# Substitutions at a nanobody's interface with a hemerythrin-like protein

Target, a bacterial hemerythrin-like domain-containing protein: MRMPNHNIPERIGSAQHYEVLISKQEQICHRLELLADQLPDRIDTLAATTLADALYPTLRTCQDLEEAYVFPIILKWDRTLGPTVARLRAEHVEDEEHASVVAEAVTHFARSPRHADAERLGYLIRGLFQPLMRHSAFDRDIILPLYCRAGEPYS

Starting nanobody (VHH): EVQLVESGGGVVQPGGSLRLSCAASGFTFSDYDMYWYRQAAGIERELIASIDPNELTNYVDSVKGRFTISRDNSENTMYLQMNSLRAEDTGLYYCAAFRRNPETRRFLEYWGQGTLVTVSS

Predicted starting complex, target first:
């Protein structure tokens, strides 16, 4: 099957597109923090289930772009980043698994709120967004600039 | 067959407004991330705005506060409201749809043909 346009893979993997995906991941973390801060009070069911449904796809899309485009490019540019990329891939696996657990727990709580469940849910949510926010900060502050330098048309 | 068809481009004076539409068919529109790109003559195509299935939006700095992206999943249509237009906004505006295939993890993308926006005095 022919590609619809030549140069499409580079536009999908552009630094601008990567920054957008990092931003979406950061916004999800902020929404999770707000949700956790509302507990044990009643939560907005629609907002919570919308957030739960968005959680895994948002993470996976950013992670997939990194693994398909960003990591190969920065490694080609600087092979000493091997251990760093390996750690980031391991964090992707952990965050993906944790996101699935959190999404299920949020959905369940939104449908059947029990005060006794709120403390555990709060810990689950914070256990995801705190490390994910640190991961996202590393993406934004370290990986994205490296990708910009390595991926520019003139480099 | 997948189709993305842009419309609403035209000629407008600086400070004016235009609303672009992107009509989609041949795929489940509500599941896709949607994008607006623009291309000025002699310049690489640039992403300017995005909106995901949950209506989470992002904009590049050059259009923030002037452009608003939106979608209507019941009409399979994405929009770009462009206000306070400037000469540097002149270019060919493309919509794009993007999906990660969950089984293969490959990215799939579809592009429209583009609609021309000319901002001139």
């Amino acid at each position: 099957m022919r590609m619809p346009n030549h140069n499409i893979p580079e536009r999908i993997g552009s630094a601008q597109h990567y920054e957008v995906l990092i931003s979406k991941q950061e916004q999800i973390c902020h929404r999770l923090e707000l949700l956790a801060d509302q507990l044990p009070d009643r939560i907005d069911t629609l907002a919570a289930t919308t957030l739960a449904d968005a959680l895994y796809p948002t993470l996976r899309t950013c992670q997939d772009l990194e693994e398909a485009y960003v990591f190969p490019i920065i490694l080609k540019w600087d092979r000493t980043l091997g251990p760093t990329v390996a750690r980031l891939r391991a964090e992707h696996v952990e965050d993906e698994e944790h996101a699935s657990v959190v999404a299920e727990a949020v959905t369940h709580f939104a449908r059947s709120p029990r005060h006794a469940d709120a403390e555990r849910l709060g810990y689950l949510i914070r256990g995801l967004f705190q490390p994910l926010m640190r991961h996202s900060a590393f993406d934004r502050d370290i990986i994205l600039p490296l990708y910009c330098r390595a991926g520019e048309p003139y480099s | 067959e997948v189709q993305l068809v842009e419309s609403g481009g035209g000629v407008v004076q600086p400070g004016g407004s235009l609303r672009l539409s992107c009509a989609a068919s041949g795929f489940t529109f509500s599941d896709y991330d949607m994008y607006w790109y623009r291309q000025a003559a002699g310049i690489e195509r640039e992403l300017i705005a995005s909106i995901d299935p949950n209506e989470l939006t992002n904009y590049v700095d050059s259009v923030k506060g002037r452009f608003t992206i939106s979608r209507d999943n019941s009409e399979n249509t994405m929009y770009l409201q462009m206000n306070s237009l400037r000469a540097e906004d002149t270019g060919l505006y493309y919509c794009a749809a993007f999906r990660r295939n969950p089984e293969t993890r490959r990215f799939l993308e579809y592009w429209g043909q583009g609609t021309l926006v000319t901002v001139s005095s």

The site is mostly helical. It takes in target residues from Gln16 to Arg31 and from Thr50 to Tyr69, along with a loop running from Pro9 to Ile12. Numbering is sequential along each chain rather than by an antibody scheme, and residues belong to the nanobody unless marked as the target's.

Both the structures and the changes in binding come from computer prediction, not from laboratory measurement. Each trial makes one substitution in the current lead, the best design so far, and is judged against it.

## Charged residues of CDR3

Trial 1, Arg105Lys, gives a poorer predicted binder than the starting design. Lysine keeps the positive charge but replaces arginine's flat guanidinium group with a compact amine. Neither design is placed reliably on the target, so the difference cannot be traced to a contact.

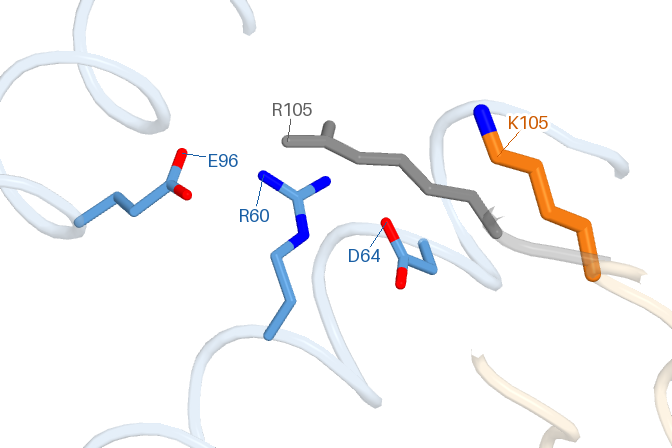
Arg105Lys, with the old side chain in gray, the new one in orange, and target Arg60, Asp64 and Glu96 in blue. Throughout, dashed lines are the polar contacts of just the one model drawn; the text goes by what most predictions agree on, which may be fewer bonds.

Trial 2 makes the same exchange earlier in the loop, Arg100Lys, and the result is a poorer predicted binder. The binding geometry is again uncertain, but the two trials suggest that conserving charge is not enough to replace these arginines.

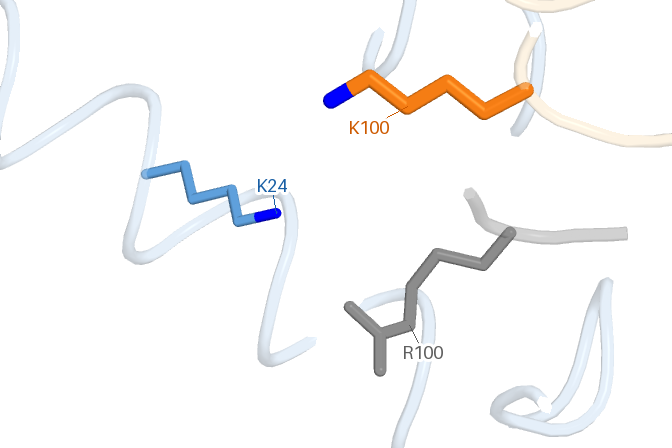
Arg100Lys near target Lys24, with the old binder superimposed on the new pose.

With Arg105Tyr, trial 3 produces a poorer predicted binder. An uncharged aromatic ring replaces a long, flexible cation, and there is no trustworthy model of the complex to show what that changes.

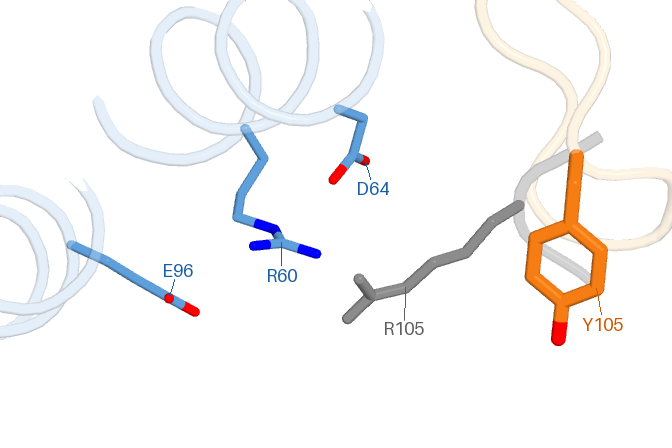
Arg105Tyr beside target Arg60, Asp64 and Glu96.

The Arg105Gln variant of trial 4 is also a poorer predicted binder. Glutamine can donate hydrogen bonds, but it is neutral and shorter than arginine. The nanobody's placement is too doubtful to say which difference matters.

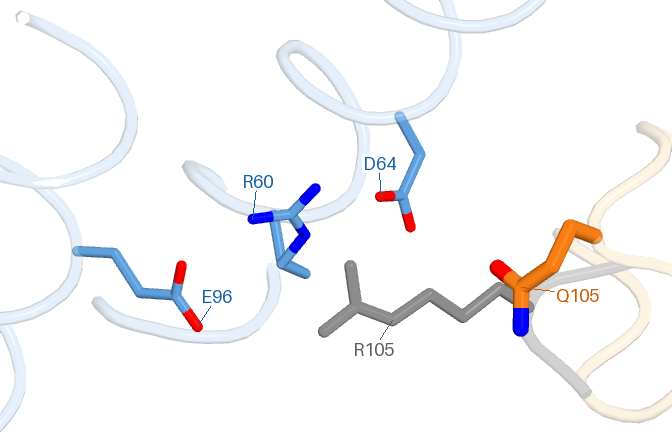
Arg105Gln beside target Arg60, Asp64 and Glu96.

Trial 5, Glu109Thr, yields a poorer predicted binder. It removes a negative charge and shortens the side chain, with no dependable contacts to explain the loss.

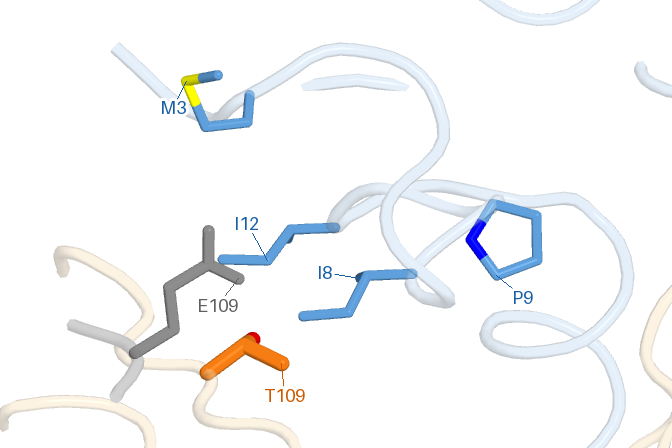
Glu109Thr with target Met3, Ile8, Pro9 and Ile12.

In trial 6, Arg100Trp makes a poorer predicted binder. Tryptophan offers a broad ring surface in place of a charge, and the binding mode stays unresolved. The starting design remains the current lead.

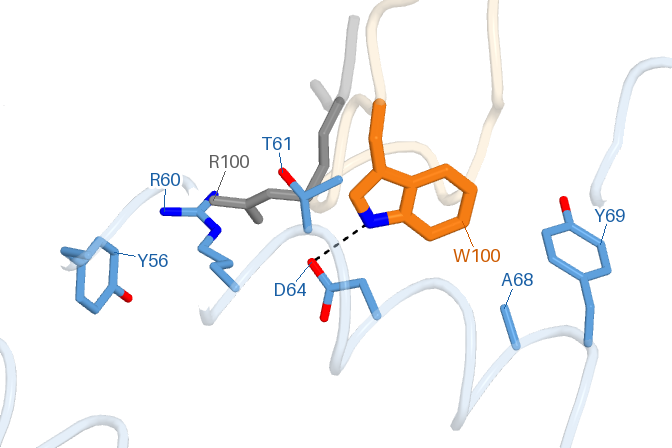
Arg100Trp among target residues including Arg60, Thr61, Asp64 and Tyr69.

## CDR3 positions 98, 105 and 107

Trial 7, Phe98Ile, gives a better predicted binder, which becomes the current lead. The nanobody now has a well-defined modelled position, with Ile98 resting against target Ile12 and His17. Isoleucine is hydrophobic like phenylalanine but smaller, so it may fit more easily where the target's loop meets the helix. That is an inference, since the old ring's contacts are unknown.

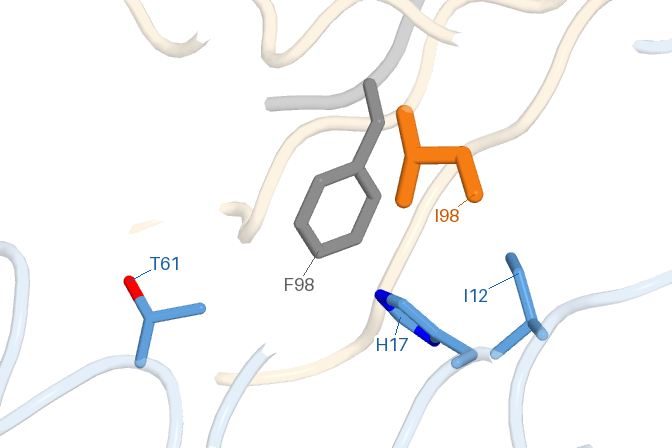
Phe98Ile with target Ile12, His17 and Thr61.

Arg105Leu, in trial 8, makes a far poorer predicted binder. In the current lead, Arg105 lies against target Asp64, although it is also near the positive charge of target Arg60. With leucine, the complex is no longer predicted reliably. Lysine, tyrosine and glutamine also fall short in the starting design, which suggests that arginine's reach and guanidinium group suit this acidic spot despite the nearby like charge.

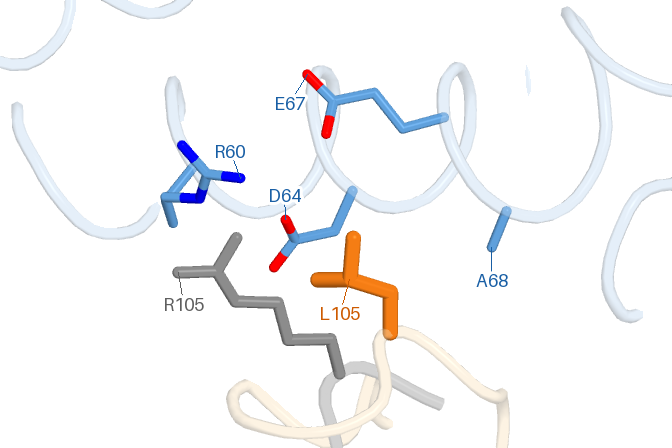
Arg105Leu superimposed on the earlier design's pose, with target Arg60, Asp64, Glu67 and Ala68.

Trial 9 introduces Phe107Thr, and the variant is a much poorer predicted binder. Phe107 nestles among target Ile12, His17, Thr61, Asp64, Leu65 and Tyr69, spanning the loop and both helical stretches. Small, polar threonine probably cannot fill that space, and the variant has no dependable placement.

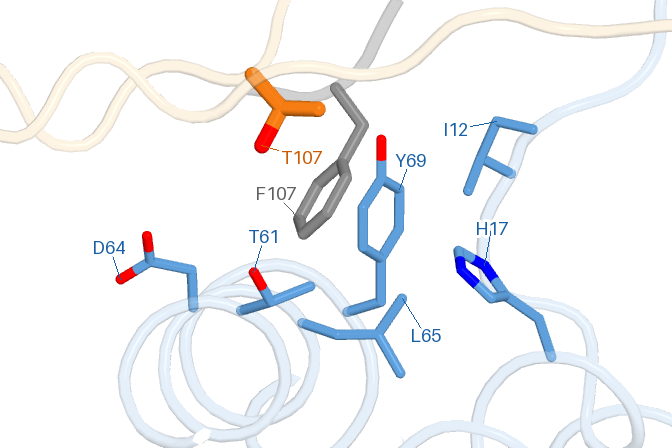
Phe107Thr surrounded by target Ile12, His17, Thr61, Asp64, Leu65 and Tyr69.

Phe107Tyr, in trial 10, likewise gives a far poorer predicted binder. The ring is kept and only a hydroxyl is added, yet the binding mode again becomes uncertain. The pocket may have neither room nor a hydrogen-bond partner for that group. Together, the two substitutions point to a need for a nonpolar ring, and the current lead keeps Phe107.

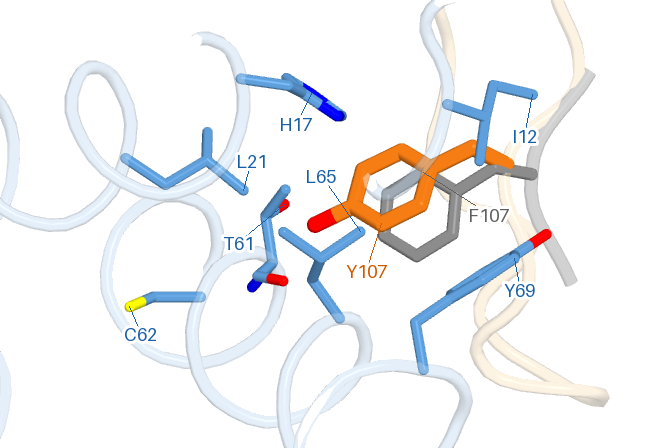
Phe107Tyr superimposed on the earlier design's pose, with target residues including His17, Leu21, Cys62 and Leu65.

## CDR2 and the target helices

Trial 11, Asn54Tyr, produces a far better predicted binder and is carried forward alongside Phe98Ile. Asparagine touches only target Ala54. Tyrosine keeps that contact, extends over target Asp53 and forms a hydrogen bond to its backbone. The likely advantage is a ring that covers more of the helix while carrying a polar group.

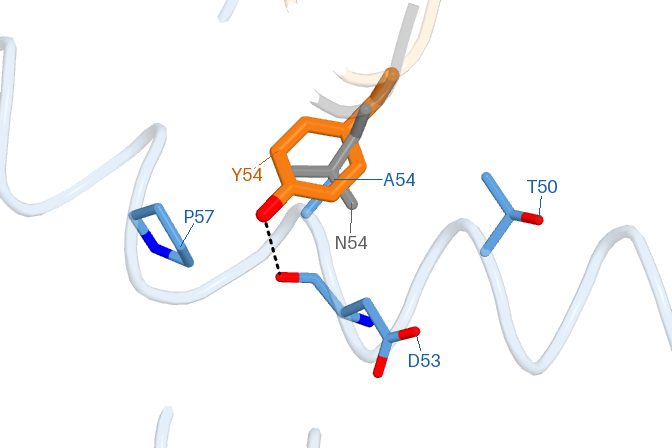
Asn54Tyr with target Thr50, Asp53, Ala54 and Pro57.

After Thr57Tyr in trial 12, predicted binding is about the same, and the current lead is unchanged. Both residues hydrogen-bond to target Gln27 through their own backbone. That bond needs no particular side chain, and the added ring finds no contact.

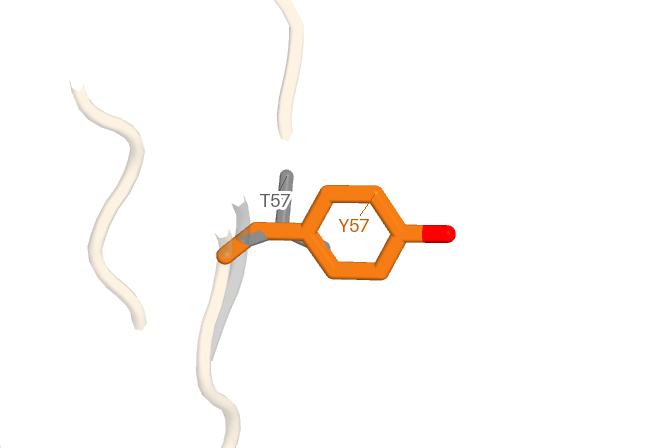
Thr57Tyr, with no target residue close enough to be drawn.

Trial 13, Tyr54Val, results in a poorer predicted binder. Valine sits against target Thr50 and Ala54 but loses both the packing and the hydrogen bond at target Asp53. A short hydrophobic side chain appears to replace only part of what tyrosine supplies.

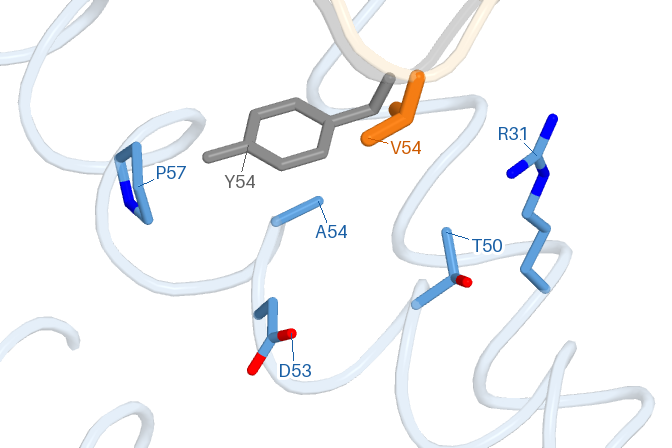
Tyr54Val with target Arg31, Thr50, Asp53, Ala54 and Pro57.

The Thr57Ile variant of trial 14 is a better predicted binder and becomes the current lead. Isoleucine keeps threonine's branched shape while dropping its hydroxyl. The backbone hydrogen bond to target Gln27 is present before and after, and nothing new is touched, so the contacts do not explain the gain.

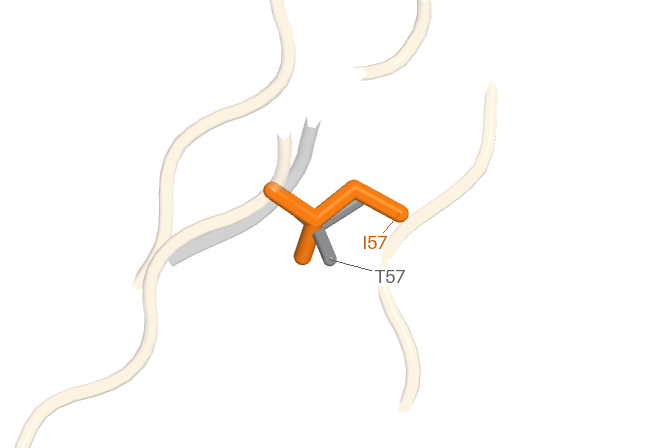
Thr57Ile, with no target residue near enough to appear.

In trial 15, Ser50Phe gives a poorer predicted binder. Serine only grazes target Val20, whereas phenylalanine presses against target Val20 and Lys24. Elsewhere, the Glu55 backbone gains a hydrogen bond to target Arg31, and Glu109 comes to rest on target Arg11. However, hydrogen bonds are lost between the Leu47 backbone and target Gln16, and between Asn58 and target Gln27. The bulky ring seems to shift the nanobody, at a cost that outweighs the added packing.

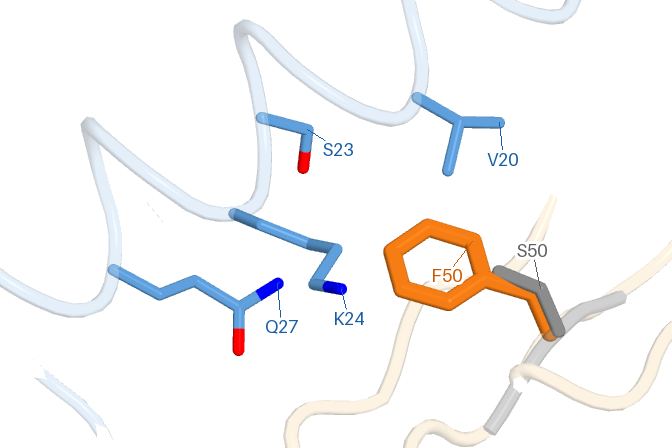
Ser50Phe facing target Val20, Ser23, Lys24 and Gln27.

Trial 16, Tyr54Gly, makes a much poorer predicted binder. The contacts with target Asp53 and Ala54 disappear, leaving a faint touch on target Arg31. Leu47 gains packing against target Val20, but Asp52 loses its salt bridge to target Lys24. Removing the side chain may loosen CDR2 as well as uncover the helix.

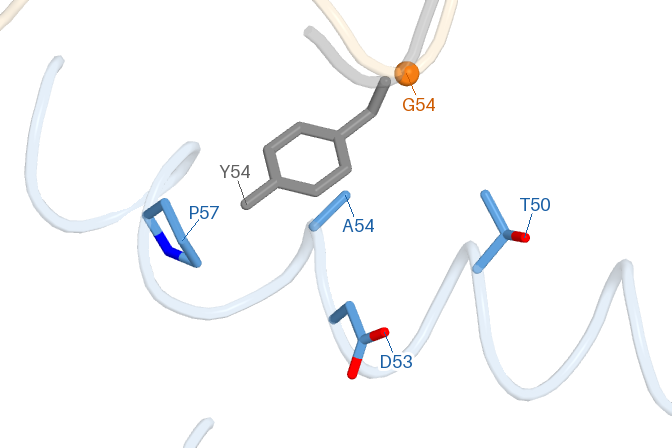
Tyr54Gly with target Thr50, Asp53, Ala54 and Pro57.

With Tyr54Ser, trial 17 yields a poorer predicted binder, so tyrosine stays. Serine only brushes target Arg31 and Ala54, and Asn58 loses its hydrogen bond to target Ser23. A hydroxyl alone is apparently not enough. Like asparagine, valine and glycine, serine fails to engage target Asp53, which may be why tyrosine ranks above them all.

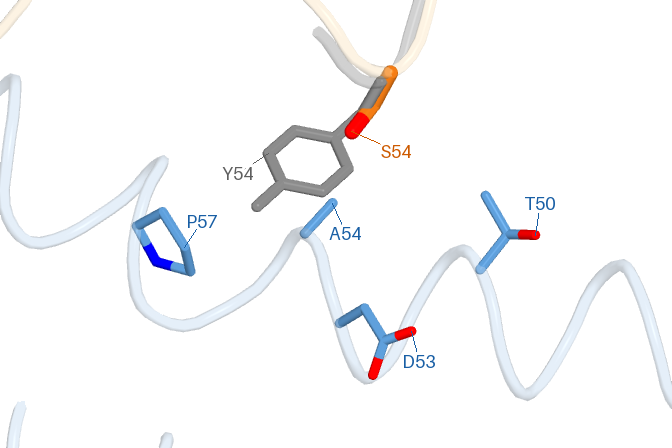
Tyr54Ser with target Thr50, Asp53, Ala54 and Pro57.

## The whole interface

The best design of the series is Asn54Tyr+Thr57Ile+Phe98Ile, a far better predicted binder than the start, with a confidently modelled interface.

Its sequence: EVQLVESGGGVVQPGGSLRLSCAASGFTFSDYDMYWYRQAAGIERELIASIDPYELINYVDSVKGRFTISRDNSENTMYLQMNSLRAEDTGLYYCAAIRRNPETRRFLEYWGQGTLVTVSS

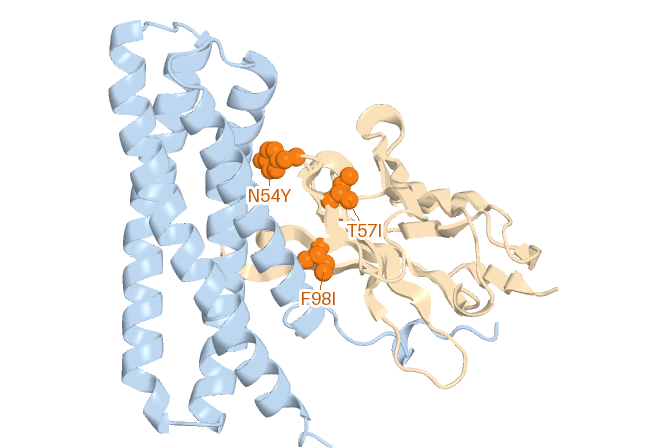
The final complex, with the target in pale blue, the nanobody in pale orange, and the side chains that differ from the start as orange spheres.

In CDR3, the predictions favor hydrophobic packing beside charged contacts. Phenylalanine at 107 fills the pocket between the target's loop and helices, and the smaller isoleucine at 98 lies against target His17. Arginine is preferred at both 100 and 105. In the final model, Arg100 hydrogen-bonds to target Thr61 and forms a salt bridge with target Asp64, while Arg105 pairs with target Asp64 and Glu67. Glutamate is preferred to threonine at 109, where it hydrogen-bonds to the backbone of target Arg11 and Ile12.

In CDR2, the predictions favor tyrosine at 54, reaching target Asp53, and small serine at 50. They also favor isoleucine at 57, for reasons the contacts leave open. Several positions that no trial varies support the modelled interface. Asp33 and Asp52 form salt bridges with target Lys24, Asn58 hydrogen-bonds to target Ser23 and Gln27, and framework residues Tyr37 and Trp111 lie against target Arg11.

The predictions argue against replacing either arginine, even with lysine, against shrinking Phe107 or adding a hydroxyl to it, against shortening Tyr54, and against the bulk of phenylalanine at 50 or 98.